The site on this target, a type II toxin-antitoxin mRNA interferase toxin of the RelE/StbE family from a Patescibacteria bacterium, posed a mixed chemical problem. A binder had to satisfy the backbone of an exposed strand and cover nonpolar groups beside two helices, all among basic and polar side chains. The binding effects and structures described here were inferred by computation, not observed.

Target: MSYKLYLTRRVHKDLRSIPKDTKKHINKAISNLHGNPLPHNSKKIQNIDDYYRIRIRNYRIIYHFKKQIVTITIVKIQHRKDVYKNFP

Starting nanobody: QVQLQESGGGLVQAGGSLRLSCATSTHGGRIETAAWFRQAPGKEREFVAVLIESFGIDDYANSVKNRFTISRDNAKNTVYLQMNSLKPEDTAVYYCAATTELILTRNVRDFDNWGQGTQVTVSS

Predicted structure:
Amino acid sequence: MSYKLYLTRRVHKDLRSIPKDTKKHINKAISNLHGNPLPHNSKKIQNIDDYYRIRIRNYRIIYHFKKQIVTITIVKIQHRKDVYKNFP
Amino acid sequence: QVQLQESGGGLVQAGGSLRLSCATSTHGGRIETAAWFRQAPGKEREFVAVLIESFGIDDYANSVKNRFTISRDNAKNTVYLQMNSLKPEDTAVYYCAATTELILTRNVRDFDNWGQGTQVTVSS
């Protein structure tokens, strides 16, 4: 079954600075979460309930997934070197 | 306020093609997600296709996959549904729908702006 997938205004902004080829890979990874919210390359973020991340090239896709409400929210996309900046 | 107006419906023989257009106008707010739904007589309105315009992420009902394509012309503020290899079971009123939310969804309740519909009739 597919999950309802929200993106945020933050994610729209994050993608503007990402090269076109990398953006294609990120968009495909986001779309695939619609059908599989916990792919093998996803990891739970420690100390924060229901948050996960997927690494695509030099970027991380941070998302919230809660099975009970059948919802995925893409929270932000950040360069790996910036991982400690603005994550809750 | 978002206003939607469909056009391009009509009568076509099975195997033919049509392109539906959905002209969009806004008085504030930006359309982020557009969709097409259809309703045959006596049936519920059913999902056809959805596009998250800024991301280019789309989804299709299984019954129309590989035959229909949703797209957008940014210069004309128009969303299209290209319908190829049409079948009699595609006969329906087709509705354009939109929301300002960035959402991949098949659910009619997630769309708060609707056009009046355009009739597509596919003869055998």

Numbering ran sequentially along each chain, without an antibody scheme, and every replacement was in the nanobody. Initially, its CDR3 residues L102 and L104 formed backbone hydrogen bonds with target L7 and L5, while D110 made a salt bridge to target K4. From CDR2, F55 lay against target L7, V11 and L15.

## Trial 1: D59E and I103Y

Together, D59E and I103Y were predicted to diminish binding. D59 in CDR2 had grazed target H34, and I103 in CDR3 had rested on target K4 and Y6. The variant could not be placed reliably, and the two effects could not be separated.

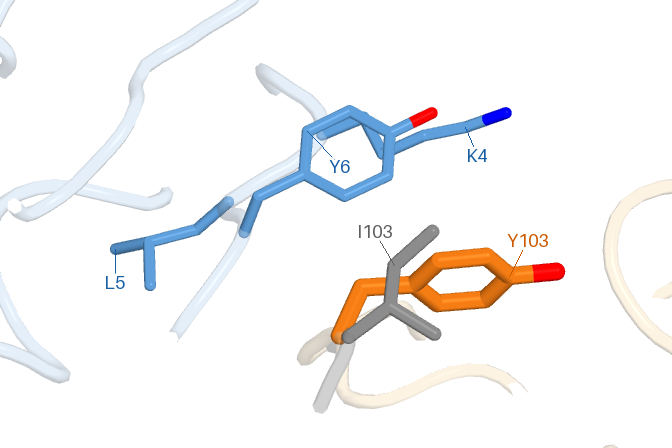
I103Y beside target K4, L5 and Y6, with the old side chain gray, the new one orange and target residues blue. Throughout, dashed lines are the polar contacts of just the one model drawn; a bond that most other predictions lack is treated as absent in the text.

## Trial 2: L104F

L104F left predicted binding about unchanged. The ring preserved leucine's backbone bond and its packing on target L5 and H34, and also reached S31. Despite additions elsewhere, including a salt bridge from binder E32 to target R9, the working design kept leucine.

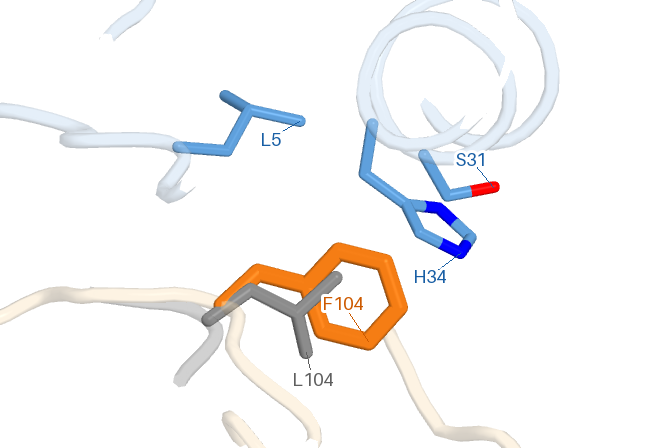
L104F with target L5, S31 and H34.

## Trial 3: I103Y

On its own, I103Y gave a predicted loss. Isoleucine's fit against target K4 and Y6 gave way to an uncertain pose, suggesting that tyrosine was too bulky there. This replacement could have accounted for trial 1's result.

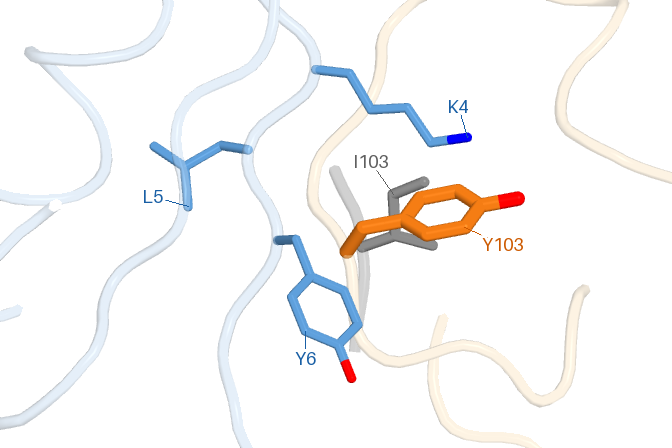
I103Y near target K4, L5 and Y6.

## Trial 4: L104G

L104G was expected to reduce affinity sharply, and no dependable pose emerged. Glycine could in principle still bond to the backbone of target L5, but it removed the side chain covering L5 and H34 and probably loosened the loop.

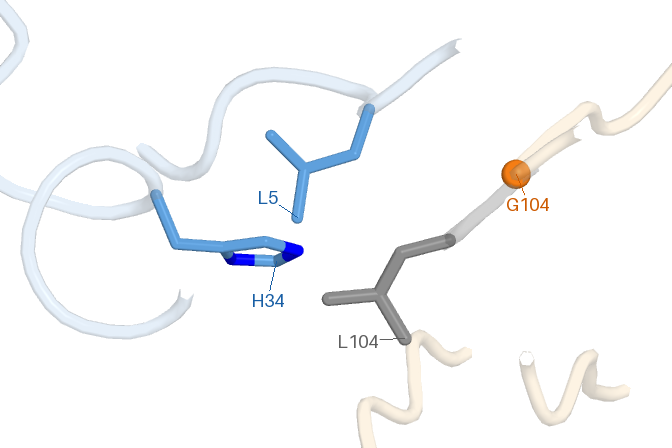
L104G alongside target L5 and H34.

## Trial 5: I103T and D110P

A large predicted loss followed I103T with D110P, leaving the complex unresolved. Threonine put a hydroxyl where isoleucine had met target K4 and Y6. Proline removed the charge paired with K4 and constrained CDR3. Either could have been responsible.

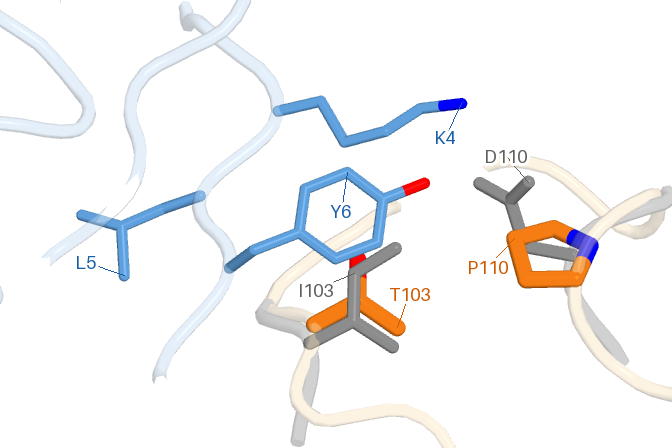
I103T and D110P overlaid on the earlier pose, with target K4, L5 and Y6.

## Trial 6: E101M

E101M was predicted to diminish binding. This CDR3 glutamate had only brushed target Y6, and the methionine variant had no trustworthy pose. So faint a contact explained little, although the negative charge may have suited the basic target.

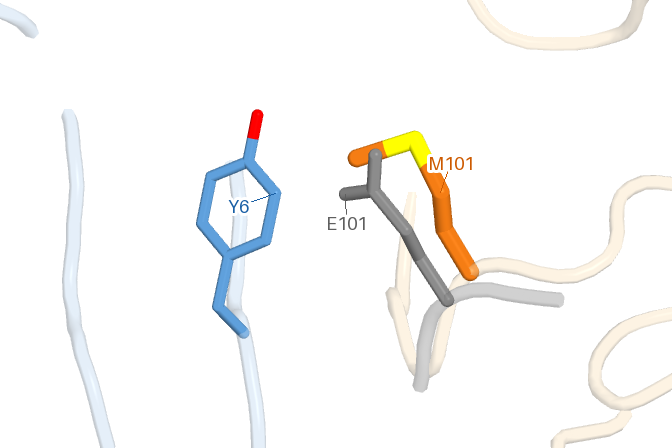
E101M next to target Y6.

## Trial 7: D59G and L104M

Combining D59G and L104M was expected to reduce affinity greatly. Glycine removed a side chain bordering target H34, while flexible methionine replaced the branched leucine on L5 and H34. The binding geometry became uncertain, with neither replacement singled out.

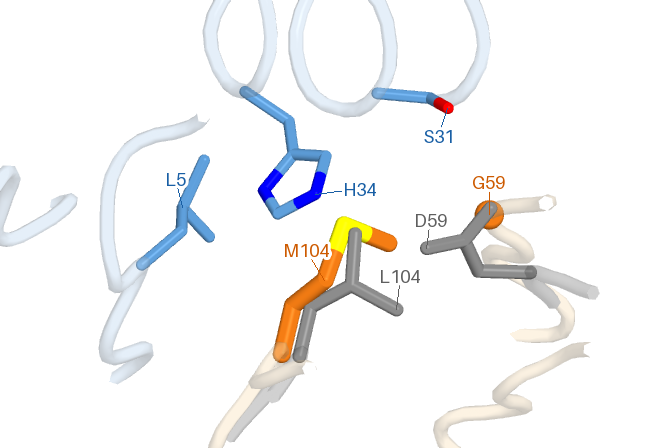
L104M and D59G with target L5, S31 and H34.

## Trial 8: T105E

T105E brought a large predicted loss. The CDR3 threonine had made marginal contact with target K4, and glutamate, despite complementing lysine's charge, yielded no reliable pose. Threonine may have helped shape the loop, but the contacts left the cause open.

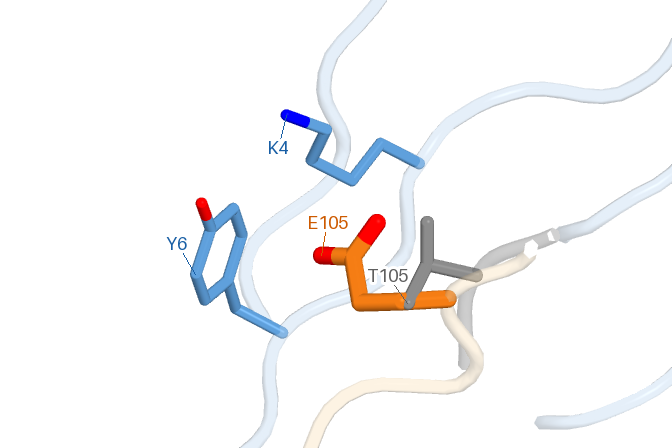
T105E superimposed on the earlier pose, near target K4 and Y6.

## Trial 9: I103V

I103V was predicted to boost binding and entered the working design. Valine packed on target K4 and Y6 just as isoleucine had, so the contacts did not explain the gain. Plausibly, it fitted more easily while retaining the nonpolar, beta-branched shape that suits a strand.

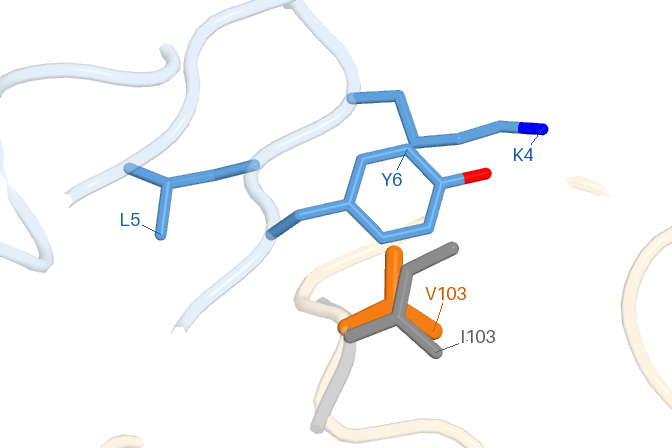
I103V against target K4, L5 and Y6.

## Trial 10: E101L

For E101L the result was a predicted loss. Glutamate's light touch on target Y6 disappeared, and leucine found no lasting partner. Both nonpolar replacements here had now fared poorly, consistent with a preference for charge or polarity.

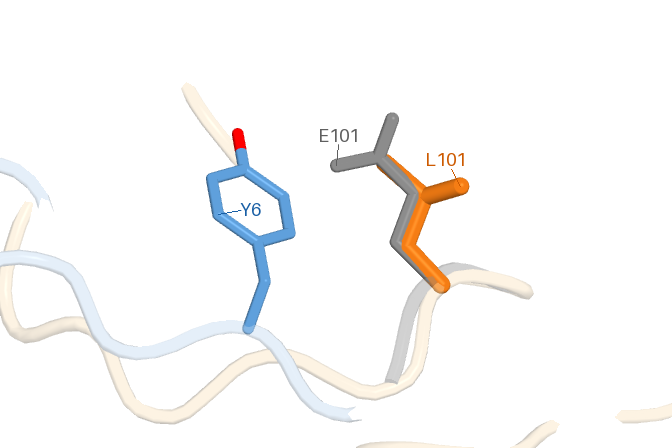
E101L in the vicinity of target Y6.

## Trial 11: D59R

D59R was expected to enhance affinity and was carried forward. In the working design, aspartate had packed against and hydrogen-bonded to target H34. Arginine instead lay on S31, bonding to its backbone and to N32, probably helped by its reach and multiple donors.

The surroundings also shifted. Binder R106 gained a hydrogen bond to target H34, and F55 packed on N27. Binder I57 left target N27 and I30, and D58 lost a backbone bond to S31.

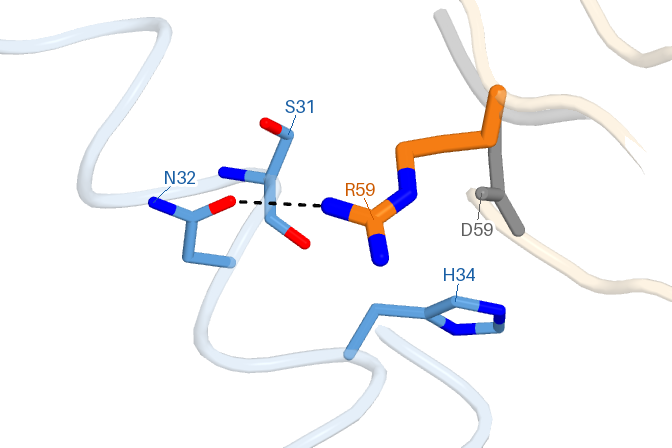
D59R with target S31, N32 and H34.

## Trial 12: A34M

A34M in CDR1 was predicted to diminish binding. Neither alanine nor methionine maintained contact with the target, so any effect was presumably indirect, through the nanobody's own packing.

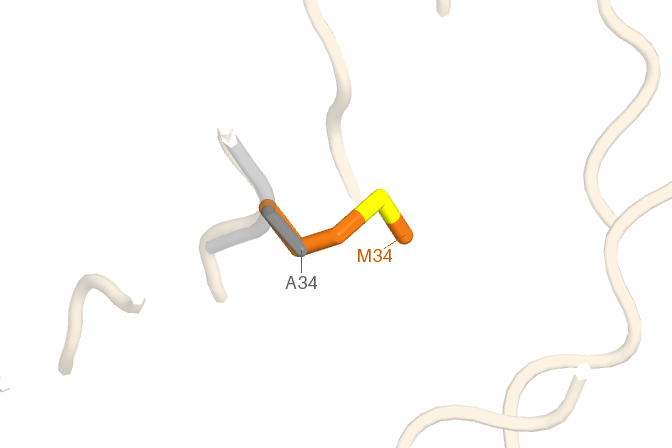
A34M, with no target residue close enough to draw.

## Trial 13: F55S

F55S produced a large predicted loss. Phenylalanine had nestled among target L7, V11, H12, L15 and N27, whereas serine retained only the backbone bond to N27. Binder I57 picked up contacts with L7 and N27, but apparently could not substitute for a ring covering this largely nonpolar patch.

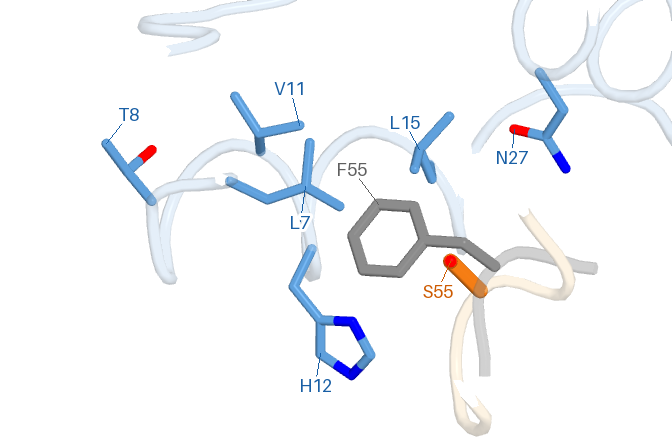
F55S amid target L7, T8, V11, H12, L15 and N27.

## Trial 14: I57V and L104T

Pairing I57V with L104T was predicted to diminish binding severely, and no credible pose remained. Valine shortened a CDR2 side chain resting on target S31. Threonine offered a smaller, more polar surface where leucine had covered L5, S31 and H34. Their separate costs were unknown.

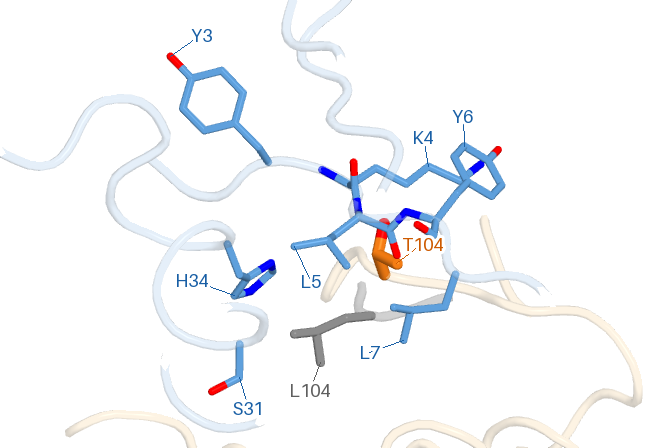
L104T laid onto the earlier pose, with target Y3 through L7, S31 and H34.

## Trial 15: A34M and D112H

A34M together with D112H gave a predicted gain, and both joined the working design. Neither position held a steady target contact before or after. Since A34M alone had been unfavorable, the benefit seemed to require D112H, which was never tested alone. Altered CDR3 conformation or charge was a possible cause.

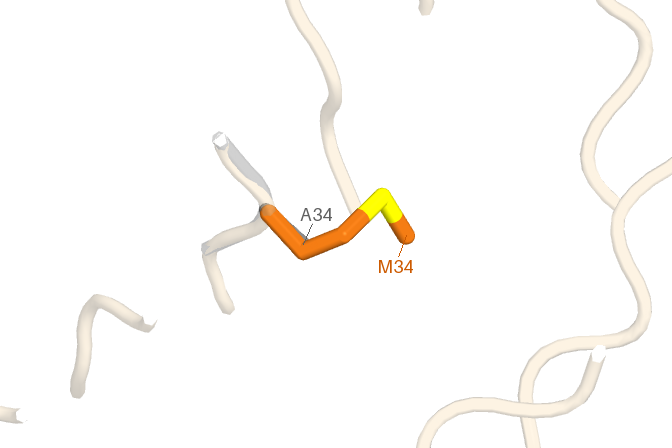
A34M, too distant from the target for any of its residues to be drawn.

## Trial 16: L104Y

L104Y was expected to reduce affinity substantially. Tyrosine kept the backbone bond and packing partners, target L5, S31 and H34. However, binder R59 lost its bond to S31 and its packing on H34, and R106 lost its bond to target S2. A new salt bridge from binder E101 to target K4 did not compensate. Phenylalanine had been tolerated in an earlier background, so the hydroxyl, or crowding with the newer R59, may have been the difficulty.

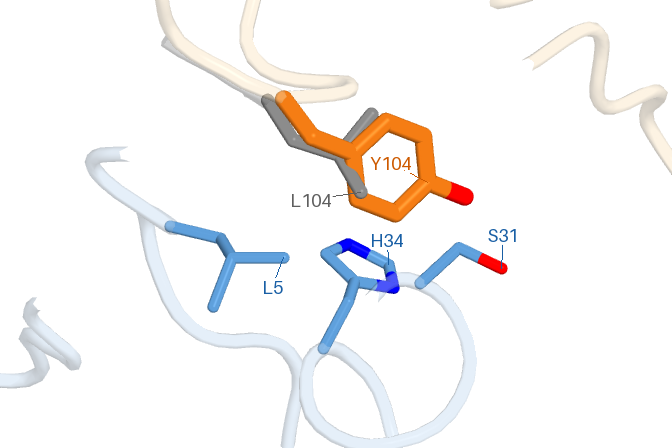
L104Y beside target L5, S31 and H34.

## Trial 17: I52M

The CDR2 replacement I52M led to a large predicted loss. Methionine packed on target L7, which isoleucine had only skimmed, but binder F55 lost contact with V11 and R59 stopped packing on S31. The longer side chain may have displaced more valuable neighbors.

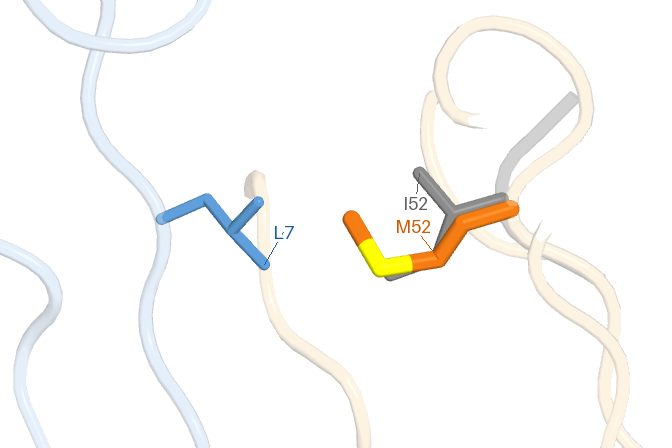
I52M next to target L7.

## Trial 18: F55S

Repeated in the updated working design, F55S was again predicted to diminish binding greatly. Packing on target L7, V11, H12, L15 and N27 vanished, though the backbone bond survived. Binder R59 also lost its packing on S31 and its bond to N32. New contacts from binder I52 and I57 to target L7 seemed a poor exchange for the ring.

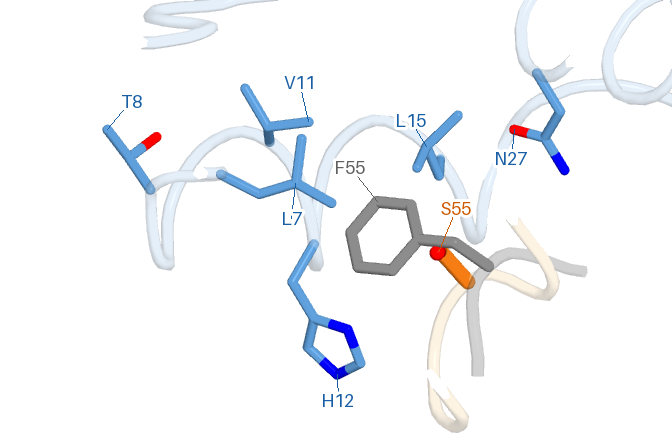
F55S with target L7, T8, V11, H12, L15 and N27.

## What the predictions favored

The best design carried A34M, D59R, I103V and D112H. It had a confidently modelled interface and a large predicted gain over the start.

Final nanobody: QVQLQESGGGLVQAGGSLRLSCATSTHGGRIETMAWFRQAPGKEREFVAVLIESFGIDRYANSVKNRFTISRDNAKNTVYLQMNSLKPEDTAVYYCAATTELVLTRNVRDFHNWGQGTQVTVSS

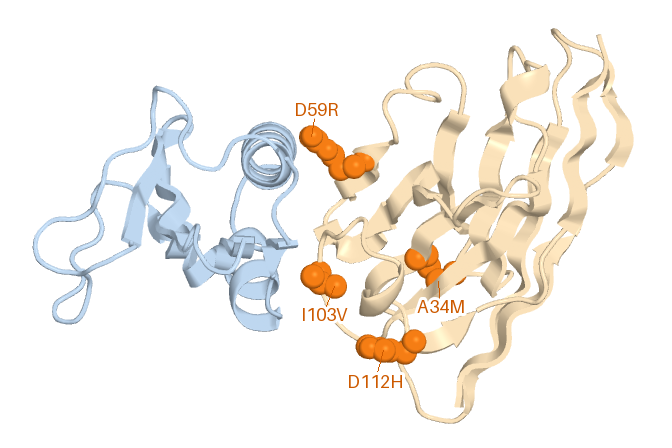
The final complex, with the target pale blue, the binder pale orange and side chains differing from the start as orange spheres.

The predictions favored a CDR3 paired with the target backbone through binder L102 and L104. Position 103 was best served by compact, nonpolar valine against target K4 and Y6. Position 104 needed substantial hydrophobic cover for target L5, S31 and H34, supplied by leucine or, in the starting background, phenylalanine. In CDR2, they favored the F55 ring among target L7, V11 and L15, and long, hydrogen-bonding R59 at target S31 and N32.

Around this core, binder E32 and D110 paired with target R9 and K4, and R106 bonded to S2 and H34, although none was tested in isolation. Binder R30 remained near the like-charged target R9. Away from the interface, M34 was favored only alongside H112.

The predictions argued against tyrosine at 103 or 104, glycine at 104, serine at 55, nonpolar residues at 101, glutamate at 105 and methionine at 52. Added contacts offered little when the established packing around them was lost.